Target, an ABM domain-containing protein: MVVLQIEHKVQNFDSWKKAFENDPIDRKKSGVRSYRIYRPGDDPNYVIIDLEFENLETAQNALSALRNLWTKVEGTVMFNPQIRILDLVETKVY

Starting nanobody, numbered sequentially along its chain: QVQLVESGGGLVQPGGSLRLSCAASGFRISYYDMTWVRQAPGKGPEWIATIYMEGKTKYADSTKGRFTISRDNAKNTLYLQMTSLKPEDTALYYCARAPRGYKARGEYDYRGPGTQVTVSS

Computed backbone of the complex, before any changes:
Amino acid sequence: MVVLQIEHKVQNFDSWKKAFENDPIDRKKSGVRSYRIYRPGDDPNYVIIDLEFENLETAQNALSALRNLWTKVEGTVMFNPQIRILDLVETKVY
Amino acid sequence: QVQLVESGGGLVQPGGSLRLSCAASGFRISYYDMTWVRQAPGKGPEWIATIYMEGKTKYADSTKGRFTISRDNAKNTLYLQMTSLKPEDTALYYCARAPRGYKARGEYDYRGPGTQVTVSS
Repeated sequence: MVVLQIEHKVQNFDSWKKAFENDPIDRKKSGVRSYRIYRPGDDPNYVIIDLEFENLETAQNALSALRNLWTKVEGTVMFNPQIRILDLVETKVY
Repeated sequence: QVQLVESGGGLVQPGGSLRLSCAASGFRISYYDMTWVRQAPGKGPEWIATIYMEGKTKYADSTKGRFTISRDNAKNTLYLQMTSLKPEDTALYYCARAPRGYKARGEYDYRGPGTQVTVSS
């Protein structure tokens, strides 16, 4: 299990969220198994997004699609995305 | 400890070919954007090529079509295949790990000491 973690500033969260919901890369077809969206409690115009994938190759393919998208939308609804690939080591529910 | 160690430099005649290697340790190169940069004597650093963590590549105009960046994730090694070498390609070549921004190019948080490439008759 691999997580592609993306974080960036947004101009307006509600506008960004609508753009995200339009799903321009087709997240399911791109191999996204689930996602979580976080807003820092001290910064309402910033987002952290975890996209979960089965493996590194699937995450890398989705990232290629995202980089193509970002050439079109960076500087408008969102700014300078920062990217990290994470290995999911453990999940525990209590 | 992040470490990058280049090899494969040397003296080569104009029109020749050379393959540079960059052995990485302390991190997995498939999780980062990786870059080749060169610096000629008396000049500032010049960005050559980037391979993004997803495998997409981008090249400087000066070397496009002659140089190929690649990686072997299993060996944790970055490569630069150079062909049709010219005297102006003479420089110290080093690999570098880029920052996490989606457009990082020529910027880095770690670099190696470099390997010298000299193109001369």

The structures and binding effects below were all computed, and experiments might show something different.

## Mutant 1

The swap p.Lys56Leu replaced a CDR2 lysine that hydrogen-bonded to target Asn68. Predicted binding was essentially unchanged, and the starting design remained the running best. Leu56 only grazed target Arg67, so the lost bond had probably contributed little.

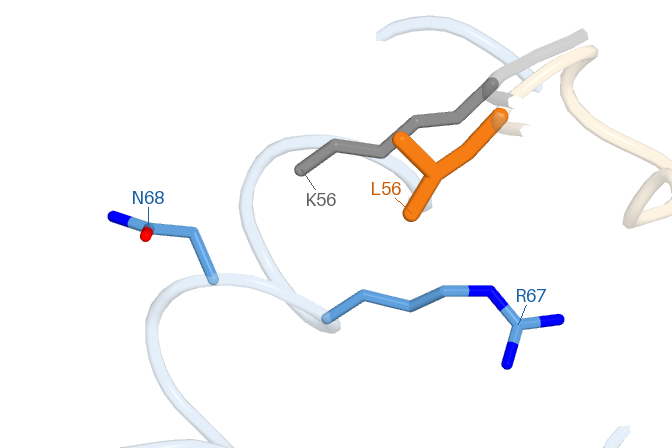
The p.Lys56Leu swap, with the old side chain gray, the new one orange, and target Arg67 and Asn68 blue. Here and below, any dashes link polar atoms that lie close in one sampled model; a bond that most other predictions lack is treated as absent in the text.

## Mutant 2

In p.Tyr52Arg + p.Tyr102Trp, CDR2's Tyr52 had rested against target Arg67. CDR3's Tyr102 had touched target Trp70, Glu74 and Pro81, hydrogen-bonding to Glu74 and, through its backbone, to Arg67 and Pro81. The modelled interface improved, making this the running best.

Trp102 kept the backbone bonds, gave up the Glu74 bond and also reached target Thr71 and Asn80. Arg52 lay against target Arg67 despite their like charges. The broader indole ring plausibly drove the gain, but neither swap was tested alone.

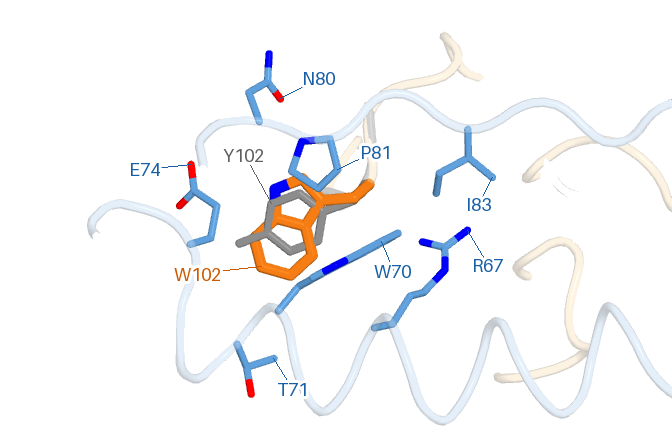
The p.Tyr102Trp swap among target Arg67, Trp70, Thr71, Glu74, Asn80 and Pro81.

## Mutant 3

Next came p.Tyr31Phe + p.Glu54Arg + p.Gly101Glu. CDR1's Tyr31 had contacted target Leu56 and Ile85 and hydrogen-bonded to Asp87. CDR2's Glu54 had formed a salt bridge with target Arg67, while CDR3's Gly101 had skimmed target Pro81 and Gln82.

The combination was predicted to weaken binding severely, and no reliable binding pose emerged. Reversing a charge beside target Arg67 was one possible cause.

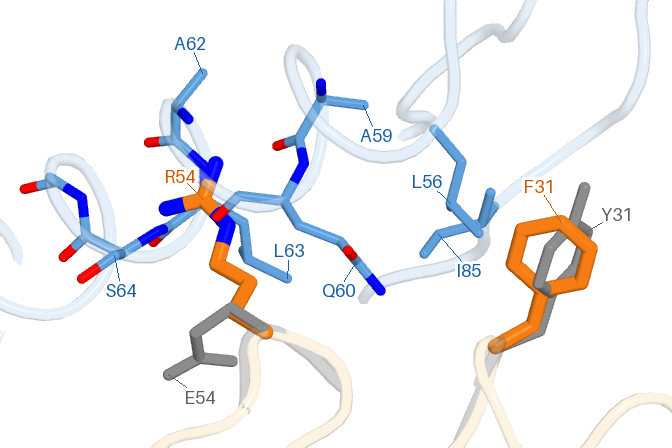
The p.Tyr31Phe + p.Glu54Arg swaps laid onto the earlier design's pose, near target Leu56, Gln60, Ser64 and Ile85.

## Mutant 4

The CDR3 swap p.Lys103Arg changed a residue with no steady target contact. The modelled interface was about as good as before, and lysine stayed. Arg103 kept the positive charge and merely brushed target Thr71, apparently too lightly to matter.

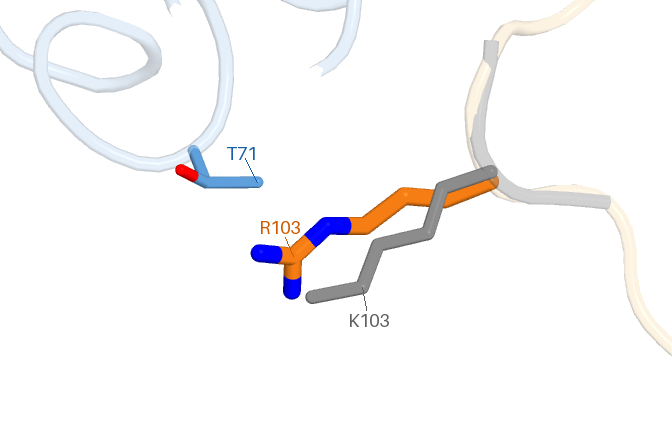
The p.Lys103Arg swap beside target Thr71.

## Mutant 5

The pair p.Arg28Gly + p.Asp33Glu altered CDR1 salt bridges, from Arg28 to target Asp87 and from Asp33 to target Arg67. It was predicted to impair binding greatly. The nanobody could not be placed with confidence. Glycine cannot form a salt bridge, and the longer glutamate may have misplaced its charge, but their effects were inseparable.

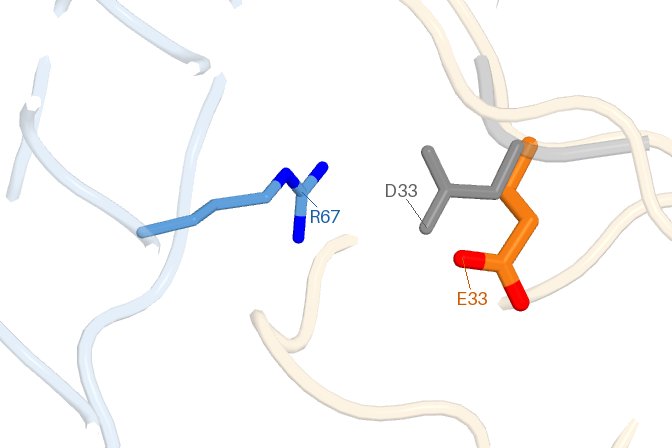
The p.Asp33Glu swap with target Arg67.

## Mutant 6

Before p.Ser30Asp + p.Glu54Asp + p.Trp102Phe, CDR1's Ser30 had lightly touched target Leu56, Gln60 and Ile85. Glu54 had paired with target Arg67, and Trp102 had covered the patch around target Trp70. The modelled interface deteriorated sharply.

Asp54 hydrogen-bonded to target Ser64, perhaps too short to bridge to Arg67, and binder Arg28 also lost its salt bridge. Phe102 retained much of the packing. New backbone bonds, including one from Asp30 to target Gln60, evidently did not compensate.

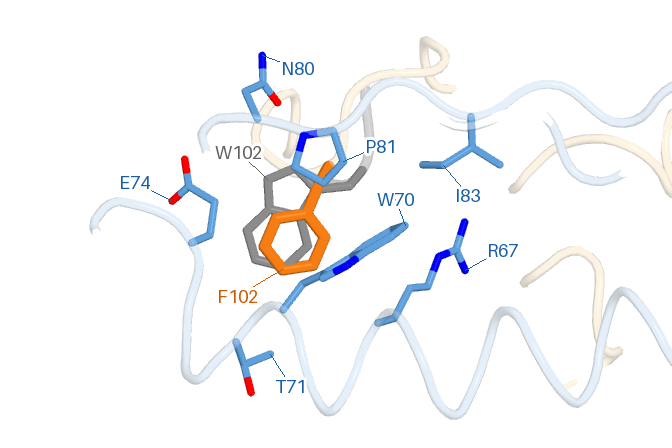
The p.Trp102Phe swap among target Arg67, Trp70, Asn80 and Pro81.

## Mutant 7

In p.Met53Leu + p.Trp102Tyr, CDR2's Met53 had nestled against target Leu63, Ile83 and Ile85, while Trp102 had spanned the patch between target Trp70 and Pro81. These swaps were predicted to weaken binding. Leu53 no longer reached target Ile83, and Tyr102 only grazed target Asn80, Pro81 and Gln82. The loosened aromatic contact seemed the likelier cause.

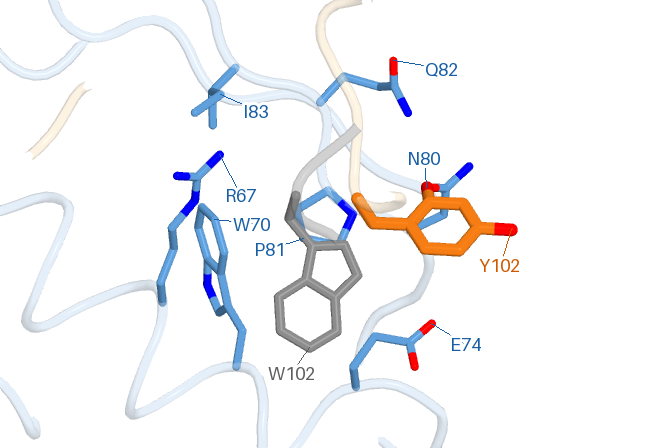
The p.Trp102Tyr swap near target Trp70, Asn80, Pro81 and Gln82.

## Mutant 8

The set p.Ser30Trp + p.Glu54Asp + p.Trp102His replaced the serine near target Leu56, the glutamate paired with target Arg67 and the indole against target Trp70. A large loss of binding was predicted.

Trp30 leaned on target Leu56, and binder Lys103 gained a salt bridge to target Glu74. However, Asp54 lacked the bridge to target Arg67, and the smaller His102 missed target Thr71, Glu74 and Asn80. Those losses probably outweighed the gains.

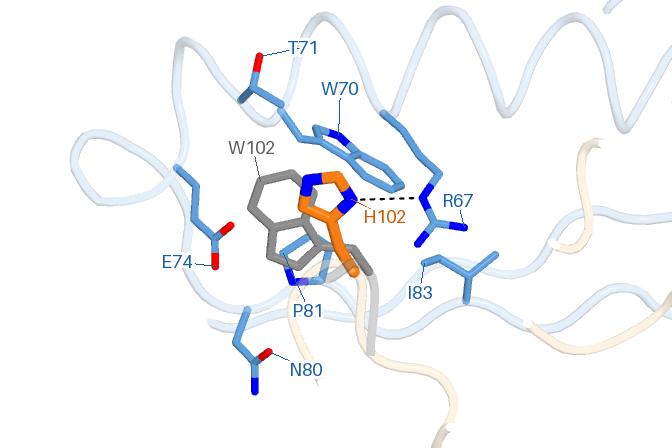
The p.Trp102His swap with target Arg67, Trp70, Glu74 and Pro81.

## Mutant 9

On its own, p.Met53Ile changed the residue lying against target Leu63, Ile83 and Ile85, whose backbone bonded to target Gln60. It was predicted to strengthen binding and joined the running best.

Ile53 kept these contacts except Ile83, and binder Gly101 gained a backbone hydrogen bond to target Gln82. The stiffer, branched side chain may have seated the loops better on this hydrophobic surface.

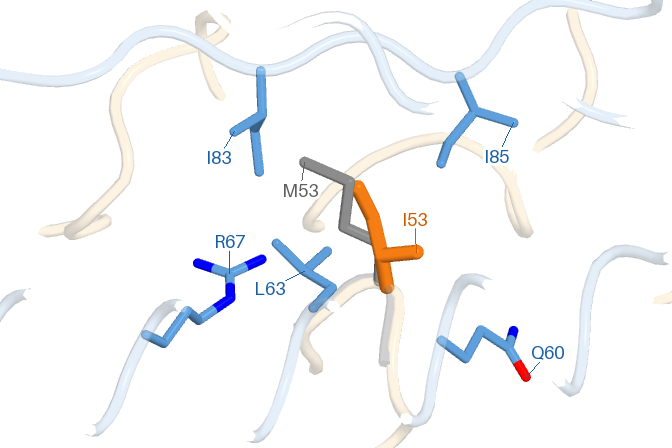
The p.Met53Ile swap among target Gln60, Leu63, Ile83 and Ile85.

## Mutant 10

The swap p.Arg100Tyr removed a CDR3 arginine that formed a salt bridge with target Glu7 and lay along target Gln82, Ile83 and the like-charged Arg84. The modelled interface deteriorated.

Tyr100 kept a backbone bond to target Ile83, but the salt bridge disappeared, as did binder Gly101's bond to target Gln82. Attraction to Glu7 seemingly mattered more than repulsion from Arg84.

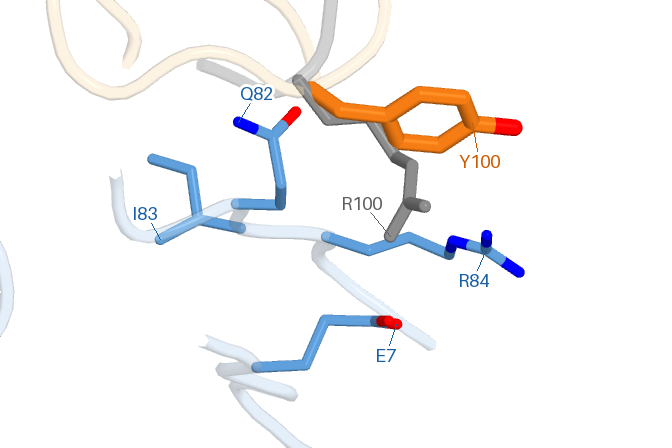
The p.Arg100Tyr swap with target Glu7, Gln82, Ile83 and Arg84.

## Mutant 11

The swaps p.Ile29Leu + p.Lys58Glu + p.Pro99Ser fell in CDR1, CDR2 and CDR3 respectively, at residues without steady target contacts. Together they were predicted to improve binding, and all entered the running best. The new residues made no steady contacts either, so the contacts left the gain unexplained.

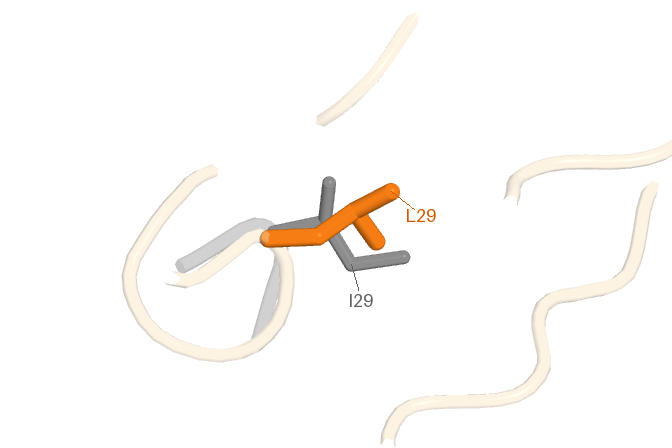
The p.Ile29Leu swap, with no target residue near enough to draw.

## Mutant 12

On the updated running best, p.Arg100Tyr again replaced the partner of target Glu7. It was predicted to impair binding. Tyr100 lay against target Ile83 and Arg84 with its backbone bond intact, which again pointed to the missing salt bridge.

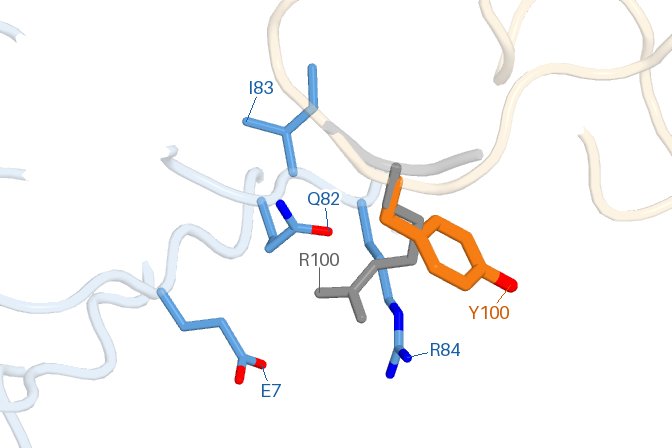
The p.Arg100Tyr swap beside target Glu7, Ile83 and Arg84.

## Mutant 13

In p.Ile53Val + p.Glu54Arg, Ile53 had contacted target Leu63 and Ile85, and Glu54 had bridged to target Arg67. Binding was predicted to weaken drastically, with no dependable pose. As in mutant 3, repulsion between binder Arg54 and target Arg67 was plausible, though the smaller valine could have contributed.

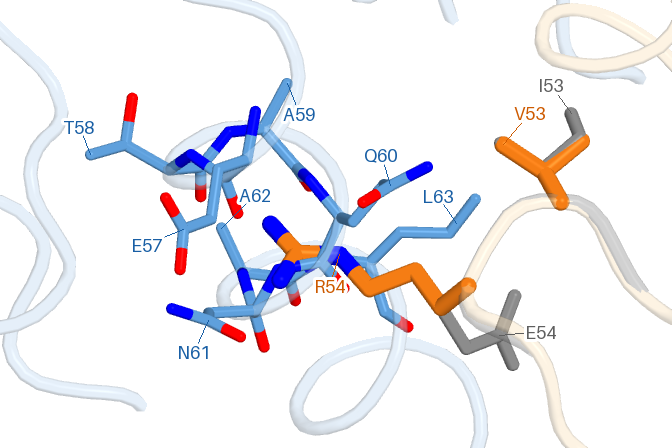
The p.Ile53Val + p.Glu54Arg swaps laid onto the earlier design's pose, near target Glu57, Gln60 and Leu63.

## Mutant 14

The pair p.Ile53Met + p.Trp102Tyr restored starting residues where Ile53 had met target Leu63 and Ile85 and Trp102 had covered the target's Trp70 patch. The modelled interface deteriorated greatly.

Met53 touched the same partners as isoleucine, whereas Tyr102 lost target Thr71 and Asn80. Reduced aromatic coverage probably hurt, and mutant 9 suggested that methionine did too.

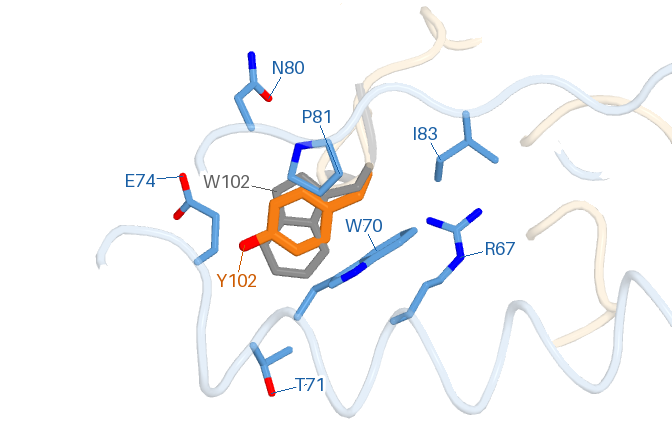
The p.Trp102Tyr swap among target Trp70, Thr71, Asn80 and Pro81.

## Mutant 15

With p.Arg28Lys, the CDR1 partner of target Asp87 was exchanged. Predicted binding held roughly level, and the running best kept arginine. Lys28 formed the same salt bridge, suggesting that either positive side chain served.

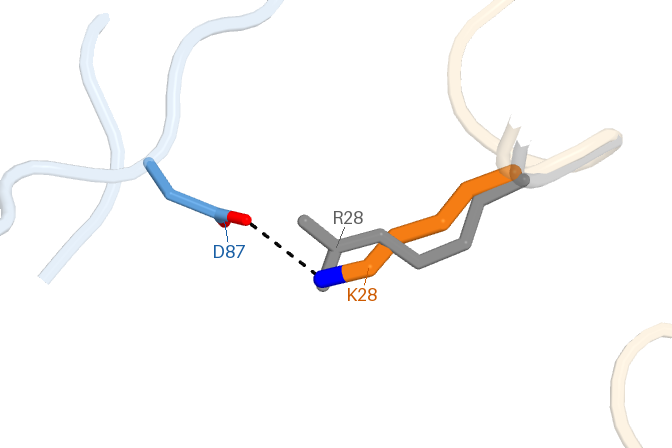
The p.Arg28Lys swap with target Asp87.

## Mutant 16

Before p.Ser30Phe + p.Asp33Tyr + p.Gly101Asn, Ser30 had brushed target Leu56 and Gln60, Asp33 had paired with target Arg67, and Gly101's backbone had bonded to target Gln82. The set was predicted to impair binding severely and gave no trustworthy pose. Removing the acid or crowding the interface with larger side chains could have been responsible.

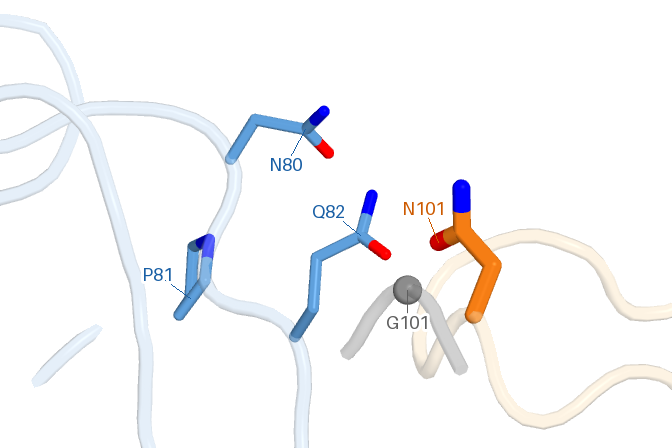
The p.Gly101Asn swap near target Asn80, Pro81 and Gln82.

## Mutant 17

The combination p.Arg52Leu + p.Ile53Met + p.Trp102Tyr changed residues resting on target Arg67, Leu63 and Trp70 respectively. It was predicted to weaken binding markedly.

Leu52 touched target Arg67 without a like charge, while Met53 and Tyr102 behaved as in mutant 14. Removing the potential repulsion apparently could not rescue that pair.

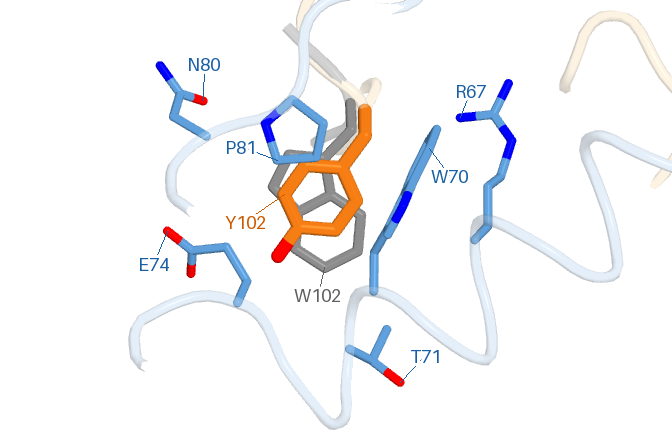
The p.Trp102Tyr swap with target Arg67, Trp70, Glu74 and Pro81.

## Mutant 18

In p.Tyr31Leu + p.Ile53Phe, Tyr31 had contacted target Leu56, Ile85 and Asp87, and Ile53 had contacted target Leu63 and Ile85. The modelled interface deteriorated steeply.

Leu31 lost the packing and hydrogen bond with target Asp87, while Phe53 spread onto target Leu56 and Gln60. The missing polar contact, an oversized ring, or both may have been to blame.

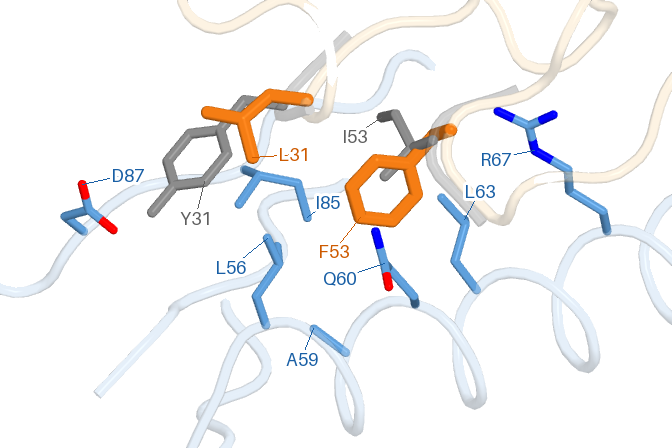
The p.Tyr31Leu + p.Ile53Phe swaps among target Leu56, Gln60, Leu63, Ile85 and Asp87.

## Mutant 19

The CDR3 pair p.Ala98Leu + p.Trp102Tyr replaced an alanine without steady target contact and the indole on the target's Trp70 patch. Binding was predicted to weaken.

Leu98 found no steady partner. Tyr102 hydrogen-bonded to target Glu74 but missed Thr71 and Asn80, suggesting that the bond was worth less than broad packing, although an effect of Leu98 remained possible.

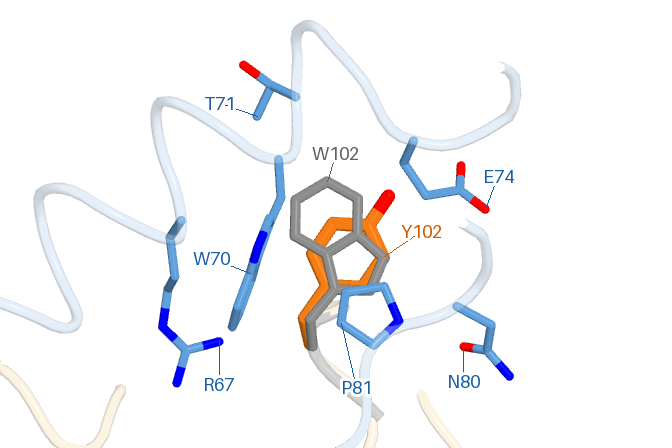
The p.Trp102Tyr swap beside target Trp70, Thr71, Glu74 and Asn80.

## The overall best and what the target favored

Mutant 11 was the overall best, carrying p.Ile29Leu + p.Tyr52Arg + p.Met53Ile + p.Lys58Glu + p.Pro99Ser + p.Tyr102Trp. Its interface was modelled with confidence, and it was predicted to bind far better than the starting design.

Final sequence: QVQLVESGGGLVQPGGSLRLSCAASGFRLSYYDMTWVRQAPGKGPEWIATIRIEGKTEYADSTKGRFTISRDNAKNTLYLQMTSLKPEDTALYYCARASRGWKARGEYDYRGPGTQVTVSS

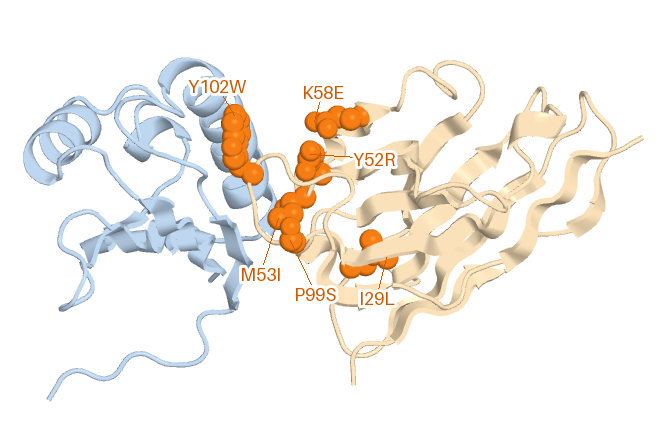
The whole final complex, with the target pale blue, the binder pale orange and side chains differing from the start as orange spheres.

The predictions favored a broad aromatic at binder position 102, with tryptophan covering target Trp70, Thr71, Glu74, Asn80 and Pro81. Every mutant with a smaller ring there fared worse, though each carried other swaps. At position 53, facing target Leu63 and Ile85, isoleucine beat methionine directly. Leucine, valine and phenylalanine appeared there only in losing combinations.

Around this packing, the predictions favored complementary charges: binder Asp33 and Glu54 for target Arg67, binder Arg100 for target Glu7, and arginine or lysine at position 28 for target Asp87, which also hydrogen-bonded to binder Tyr31. Binder positions 56 and 103 each tolerated the swap tried.

The predictions argued against tyrosine at position 100 and, on the evidence of combined swaps only, against replacing Tyr31, enlarging Gly101, or changing the length or charge of the binder's acids at positions 33 and 54.